Point mutations in a minibinder against pyridoxal phosphate homeostasis protein

The target was pyridoxal phosphate homeostasis protein, and the site was an almost entirely helical patch of its surface.

Target sequence: MSDIARNLAQIKAKISAAALRCGRSSEEVTLLAVSKTKPASDIEQAIAAGQRAFGENYVQEGVEKIRHFADLGVSGLEWHFIGPLQSNKSRLVAEHFDWCHTVDRLRIATRLSDQRPKEMPPLNVLIQINISDEHSKSGIPLAALDELADQIAELPGLTLRGLMAIPAPESSYERQFAVAQQMAVAFSALKHRYPHVDTLSLGMSDDMDAAIAAGSTMVRIGTAIFGARDYNKAHQGQ

Starting sequence of the 71-residue minibinder: MSDIEEFKEQFEEFAQLMLALKRSFKGKKKFFMAMLNFNVPFINFWLDMFKEYGEEEMAQKVKELYEELRK

Backbone model:
């Protein structure tokens, strides 16, 4: 069993335990394996261990990986773009990815919709909320959510699936939970307005327990699965 | 800012969001009440947190928020 396979089993057990502690089924929470900066061979090990959903932060790197596994004939993978999206890269995302978590303005949503090939299913999108990082330019404030959601719901190349956030770090579980609550309340309201909303992308290694307890449906985990980058091991053939 | 002062600010943000959602569901009370029921654990979190800190005035505000939301 590879280290990646063992790490996946451990994180999936942690996710299941966190869900069960708050009275949820373990299947209510999806693991997204964050594979940015990792070689395709690491992703192959994760696939062999049953992982099918991967998150990529950099458009060109992500497209190269998507093409690589398509060329190998690997089916059933789900590719999520989770990084900041520049307008000049939107076509590559629209043509290659299954999900984009980082929609935070109408112009980028419109580009993605227009650029989505008609023979592909609509692109699944999440609206990114800037919930607690005053210095970030990514994401919209909660007050802007209803207007943007209404506009996105009219775009035929997209399916609005829910919300994403990357909260500022907090020092305690209780503070993490308080921030996650705001996202969960907004998500609840969005679900009542839009029929396909079912995804709250919230929680990483440090705040996963609080995010799950608040109602997250998808957690994004990288280092705990793939390990830290290791310069000195590059020539050892890991 | 102290931990309790941060929690008071976070509670105010939570309260404003819930009240705004109640207004946006005007005329759809059954749907709002269903949503409120799913959020009762969040109400209880704030109540328990303020009681743990000895913040009786804030605990009373949590109870008042819940009663207002139920109207």
């Amino acid at each position: 069993m590879s280290d990646i396979a063992r790490n996946l089993a451990q994180i999936k057990a942690k996710i299941s335990a966190a869900a069960l502690r708050c009275g949820r089924s373990s299947e209510e929470v999806t693991l997204l394996a964050v594979s940015k900066t990792k070689p395709a061979s690491d992703i192959e090990q994760a696939i062999a261990a049953g992982q099918r959903a991967f998150g990529e932060n950099y458009v060109q790197e992500g497209v190269e990986k998507i093409r690589h596994f398509a060329d190998l004939g690997v089916s059933g993978l789900e590719w999520h773009f989770i990084g900041p999206l520049q307008s000049n890269k939107s076509r590559l995302v629209a043509e290659h990815f299954d999900w984009c978590h980082t929609v935070d303005r109408l112009r980028i949503a419109t580009r993605l919709s227009d650029q989505r090939p008609k023979e592909m299913p609509p692109l699944n999108v999440l609206i990114q909320i800037n919930i607690s990082d005053e210095h970030s330019k990514s994401g919209i404030p909660l007050a802007a959510l209803d207007e943007l959601a209404d506009q996105i719901a009219e775009l035929p190349g997209l399916t609005l699936r829910g919300l994403m956030a990357i909260p500022a770090p907090e020092s305690s579980y209780e503070r993490q939970f308080a921030v996650a609550q705001q996202m969960a309340v907004a998500f609840s309201a969005l679900k009542h307005r839009y029929p396909h909303v079912d995804t709250l992308s919230l929680g990483m290694s440090d705040d996963m327990d609080a995010a799950i307890a608040a109602g997250s449906t998808m957690v994004r985990i990288g280092t705990a699965i793939f390990g830290a980058r290791d310069y000195n091991k590059a020539h050892q053939g890991q | 800012m102290s931990d309790i002062e941060e929690f008071k600010e976070q509670f105010e943000e939570f309260a404003q969001l819930m009240l705004a959602l109640k207004r946006s569901f005007k005329g759809k009370k059954k749907f709002f009440m269903a949503m409120l029921n799913f959020n009762v654990p969040f109400i209880n979190f704030w109540l328990d947190m303020f009681k743990e800190y000895g913040e009786e005035e804030m605990a009373q505000k949590v109870k008042e928020l819940y009663e207002e939301l139920r109207k």

The site ran from target residues E170, E174 and R175 at one end, through F177, A178, Q181, Q182 and V185, to S188, A189, H192 and R193 at the other. The binder met it with its first and second helices. All structures and binding outcomes here were computed, not measured. Each mutant was made from and compared with the template, meaning the best design up to that point, and all mutations were in the binder.

F42->Y, in the second helix, lowered predicted affinity. The phenylalanine had nestled among target F177, Q181, A184, V185 and A214. The mutant could not be placed reliably on the target, so a poor fit of the added hydroxyl in this largely nonpolar patch was only a possibility.

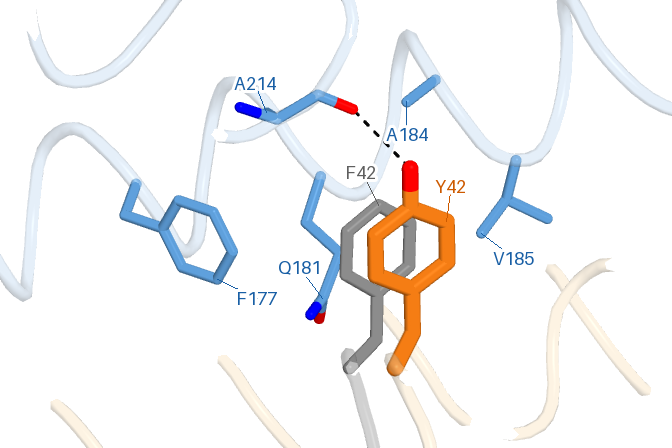
F42->Y beside target F177, Q181, A184, V185 and A214, with the old side chain in gray, the new one in orange and target residues in blue. Throughout, dashed lines are the polar contacts of just the one model drawn; the text goes by what most predictions agree on, which may be fewer bonds.

M35->R left predicted affinity about the same. The methionine, earlier in the second helix, had rested against target S188, A189 and H192, whereas arginine only grazed S188 and H192. The template kept methionine.

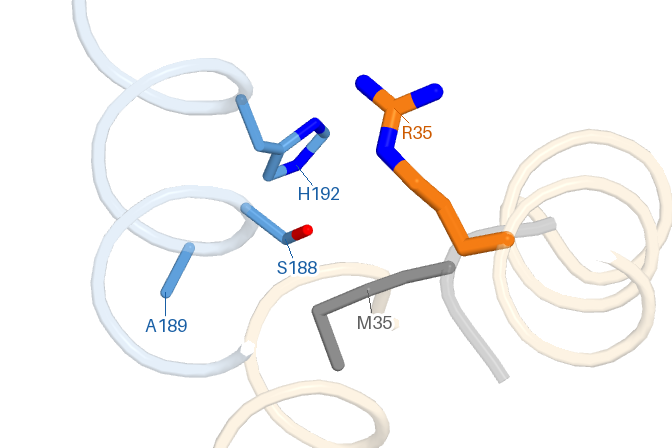
M35->R with target S188, A189 and H192.

Predicted affinity was lower with N39->E. This second-helix asparagine had made only glancing contact with target V185 and S188. A longer, charged side chain may have been hard to accommodate beside the valine, but the modelled complex was too uncertain to show this.

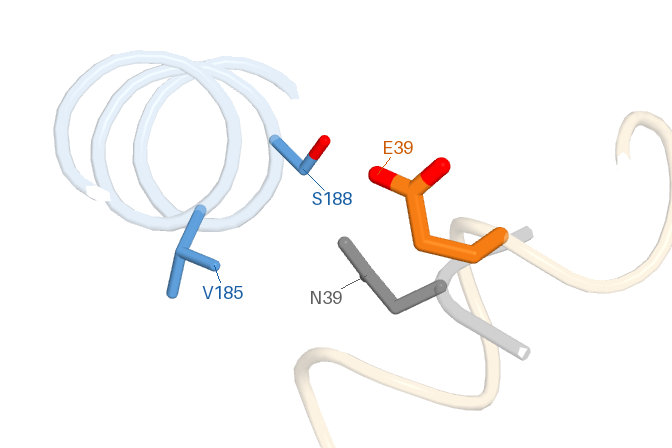
N39->E near target V185 and S188.

E6->F, in the first helix, gave much higher predicted affinity. The glutamate had formed a salt bridge with target R175 but also lay close to the like charge of E170. Phenylalanine lay against both, probably replacing repulsion with contact along their aliphatic stems. Binder M1 gained a backbone hydrogen bond to target R175, binder F7 reached target A178, and binder Q10 replaced E13 as the hydrogen-bond partner of target Q182. This mutant became the template.

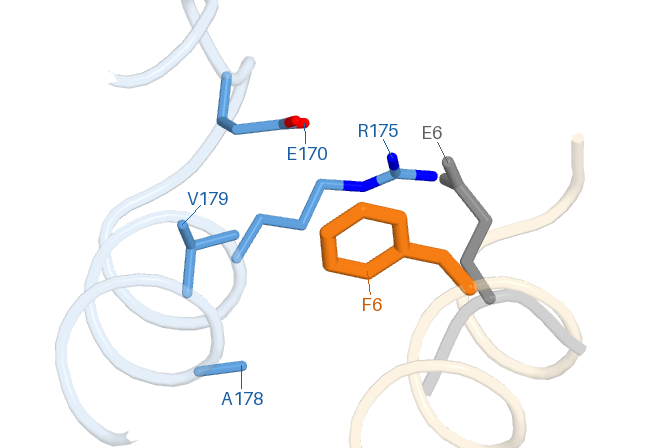
E6->F with target E170, R175, A178 and V179.

At the neighboring position, F7->H made predicted affinity much lower. Histidine still touched target E174 and R175 but no longer A178, and the hydrogen bond from binder W46 to target Q181 disappeared. The smaller, more polar ring appeared to be a poor cover for the alanine's methyl group.

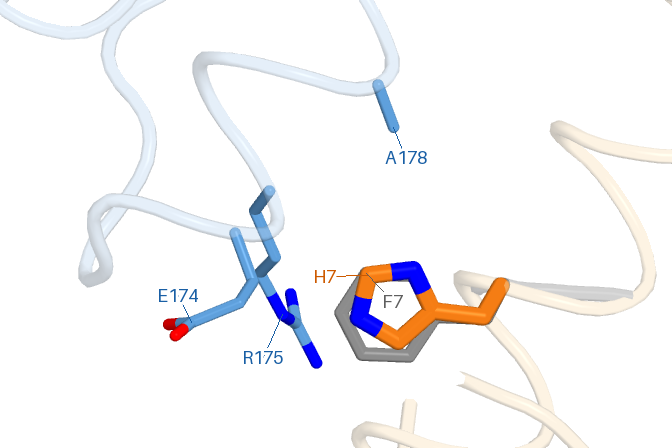
F7->H with target E174, R175 and A178.

F38->E raised predicted affinity and was carried forward. The second-helix phenylalanine had made no lasting contact with the target, while glutamate formed hydrogen bonds to target S188 and H192. A carboxylate seemingly suited the hydroxyl and imidazole at this polar end of the site.

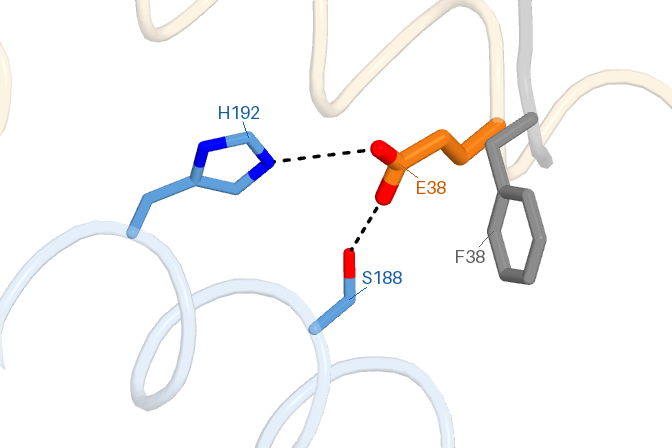
F38->E beside target S188 and H192.

With F7->E, predicted affinity was far lower. No dependable binding arrangement emerged to compare with the phenylalanine's contacts on target E174, R175 and A178. Repulsion from E174 was plausible, and together with the histidine result this suggested that position 7 needed a large nonpolar group.

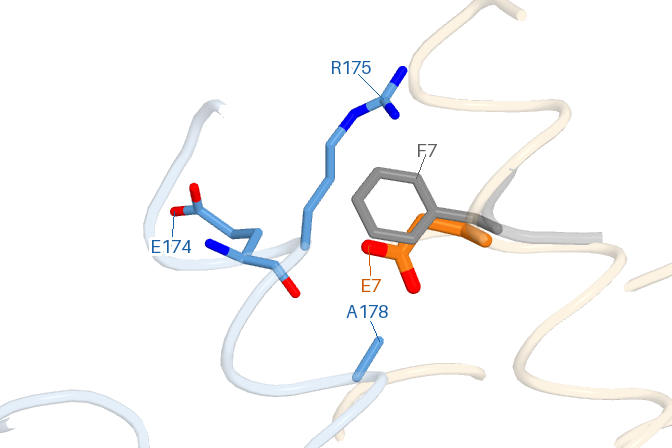
F7->E overlaid on the template's pose, with target E174, R175 and A178.

F42->Y, repeated on the template carrying F6 and E38, again gave lower predicted affinity. This time tyrosine retained the contacts with target F177, Q181, A184, V185 and A214 and added a hydrogen bond to the A214 backbone. The contacts did not explain the loss, although burying the hydroxyl may have cost more than the bond returned.

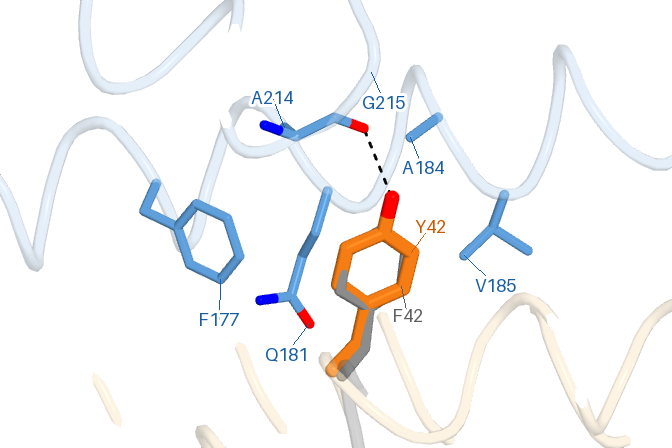
F42->Y among target F177, Q181, A184, V185, A214 and G215.

The charge reversal D3->K, near the start of the first helix, lowered predicted affinity sharply. Aspartate had formed a salt bridge with target R175. Lysine scarcely reached that arginine, and the backbone hydrogen bond to it from binder M1 was also lost. The likely cause was the exchange of an attractive charge pair for a repulsive one.

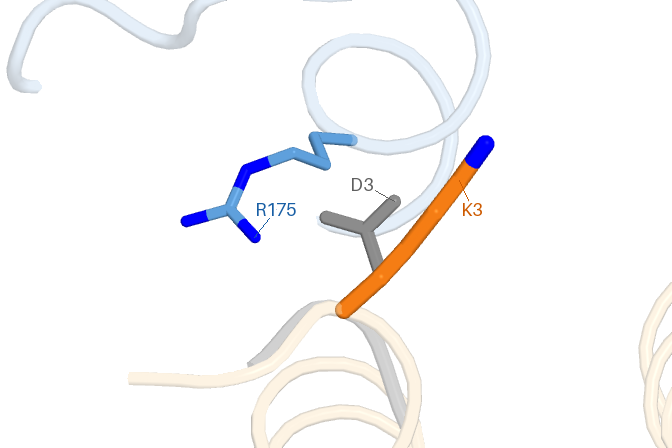
D3->K next to target R175.

Predicted affinity was higher for M35->I, which joined the template. Isoleucine touched the same target residues as methionine, S188, A189 and H192, but nearby contacts shifted. Binder N39 now met target V185 and hydrogen-bonded to S188, and binder W46 settled against target Q181. Meanwhile, binder E38 lost its bond to target S188, and binder F25 lost contact with target H192. The stiffer, branched side chain may have seated the second helix more favorably.

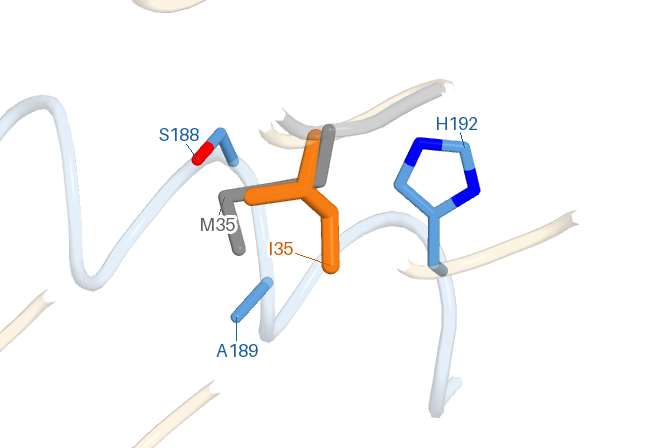
M35->I with target S188, A189 and H192.

The first-helix double mutant F6->R/L17->Y had much lower predicted affinity. Arginine formed a salt bridge with target E170 but lay against the positively charged R175. Tyrosine kept the leucine's contact with target L142 and exchanged Q182 for V185 and A186. The contacts that binder M1, F7 and Q10 had gained alongside F6 all vanished. This cast suspicion on position 6, but the effects of the two mutations could not be separated.

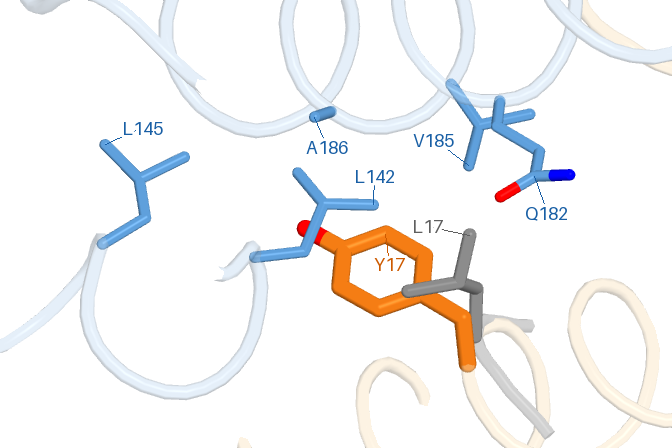
L17->Y with target L142, L145, Q182, V185 and A186.

A34->D made no appreciable difference to predicted affinity and was not kept. The second-helix alanine had only brushed target H192. Aspartate made fuller contact, and binder F25 also returned to that histidine, so added contact here did not by itself ensure a gain.

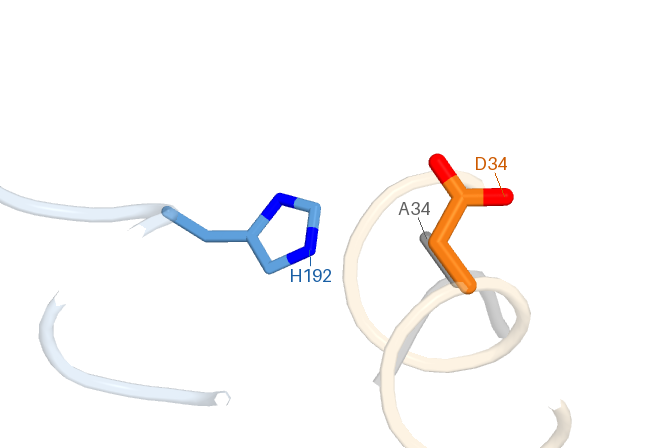
A34->D beside target H192.

F42->M resulted in much lower predicted affinity. In this template the phenylalanine touched target F177, Q181, A184 and A214, of which methionine retained only Q181. The hydrogen bond to target S188 also passed from binder N39 back to E38. A flexible nonpolar chain apparently could not cover this patch as a broad ring did.

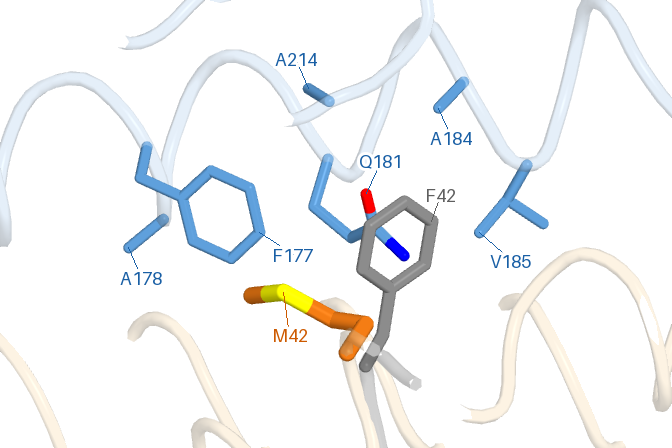
F42->M among target F177, A178, Q181, A184, V185 and A214.

For Q10->N/I35->W, predicted affinity was essentially unchanged, and neither mutation was retained. In the first helix, the shorter asparagine stayed on target A178 but lost the hydrogen bond to Q182, which binder E13 took up. Tryptophan preserved the contacts with target S188, A189 and H192 and added a hydrogen bond to the V185 backbone, while binder S24 and F25 parted from target R193. Gains and losses may have cancelled, or each mutation may have mattered little.

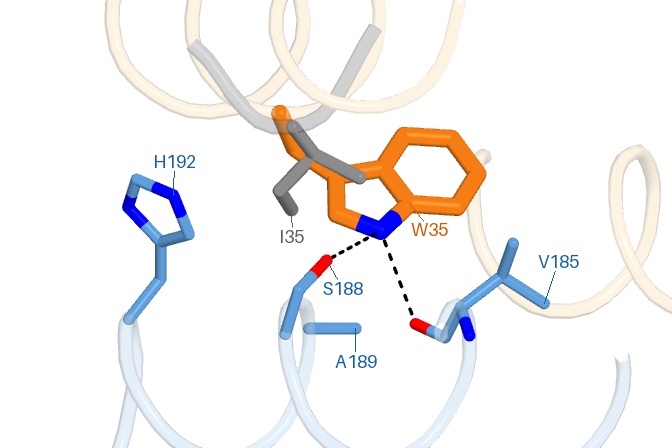
I35->W with target V185, S188, A189 and H192.

Predicted affinity fell steeply with F42->V. Like methionine, valine touched target Q181 but left F177, A184 and A214, and binder W46 also lost its hydrogen bond to that glutamine. The small branched side chain was presumably too short to span the patch.

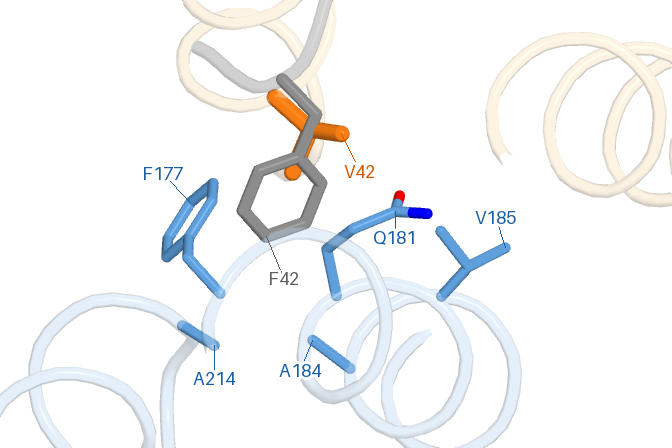
F42->V among target F177, Q181, A184, V185 and A214.

F6->D gave far lower predicted affinity. Aspartate formed a salt bridge with target R175 but gave up the ring's contact with E170. The hydrogen bonds from binder M1 and Q10 were lost again, as was the contact between binder F7 and target A178. As with the starting glutamate, an ion pair here seemed to be worth less than the ring and the contacts that accompanied it.

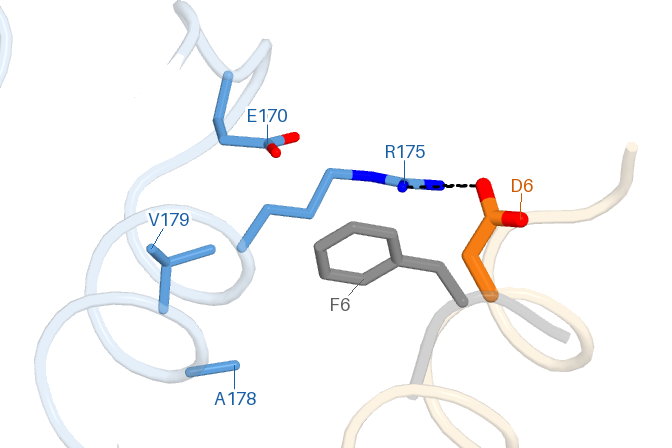
F6->D with target E170, R175, A178 and V179.

The F42->H mutant had lower predicted affinity than the template. Histidine remained against target F177 and Q181, made a backbone hydrogen bond with Q181 and bonded to the backbone of A214, but it lost the nonpolar contacts with A184 and A214. The penalty was milder than for methionine or valine, consistent with a flat ring being a partial substitute even when polar.

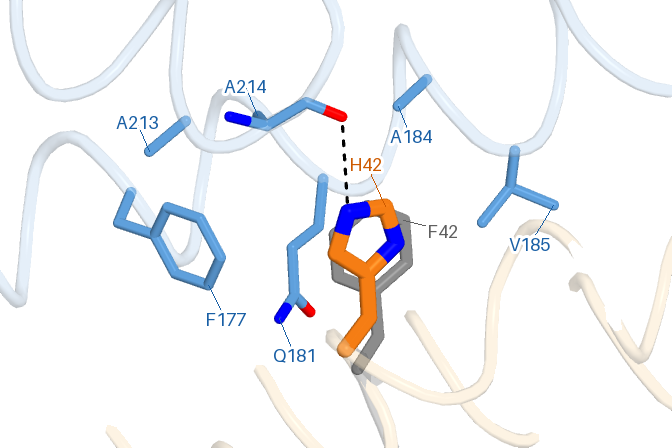
F42->H among target F177, Q181, A184, V185, A213 and A214.

L21->V/F45->W gave higher predicted affinity, and both mutations were kept. Valine, in the first helix, touched target A189 as leucine had. In the second helix, phenylalanine had reached only target F177, whereas tryptophan spread across E174, F177 and A178. Binder F25 regained target H192, and binder E38 regained its hydrogen bond to target S188. The wider indole was a plausible contributor, but neither mutation was tested alone.

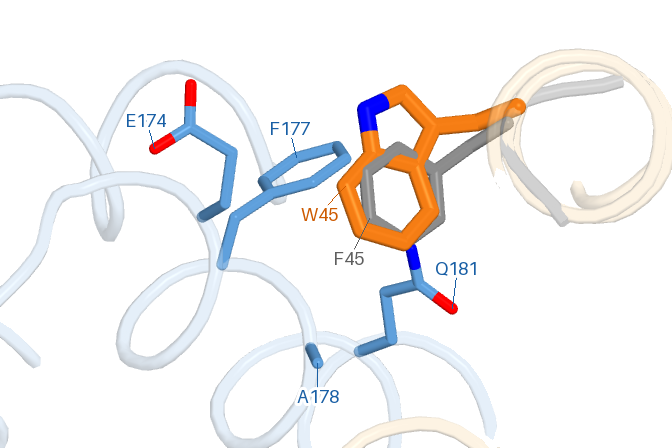
F45->W with target E174, F177, A178 and Q181.

The best design overall carried E6->F/L21->V/M35->I/F38->E/F45->W. Its predicted affinity was much higher than that of the starting design, and its interface was modelled with confidence.

Final sequence: MSDIEFFKEQFEEFAQLMLAVKRSFKGKKKFFMAILNENVPFINWWLDMFKEYGEEEMAQKVKELYEELRK

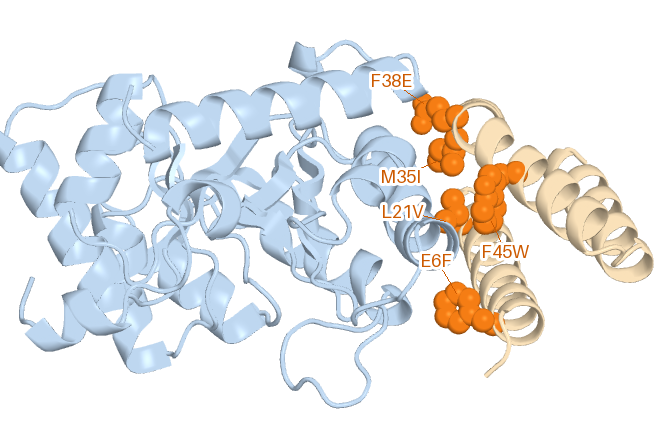
The whole final complex, with the target in pale blue, the binder in pale orange and the side chains that differ from the start as orange spheres.

Taken together, the predictions favored a binder that laid aromatic side chains along the site and placed an acidic residue at each end. Around target E170, R175 and A178, they favored phenylalanine at binder positions 6 and 7, with aspartate at position 3 to pair with the arginine. In the middle, they favored phenylalanine at position 42 against target F177, Q181, A184 and A214, and tryptophan at 45 in combination with valine at 21. Binder Q10, F14, L17, M18 and W46 completed this surface in the model, though none was varied alone. Near target S188 and H192, the preferred binder residues were isoleucine at 35, glutamate at 38 and asparagine at 39. The predictions argued against a positive charge at position 3, an acid at 6 or 39, a polar side chain at 7, and every replacement tried at 42, especially those without a ring. A new hydrogen bond or salt bridge did not make up for the loss of a well-seated phenylalanine.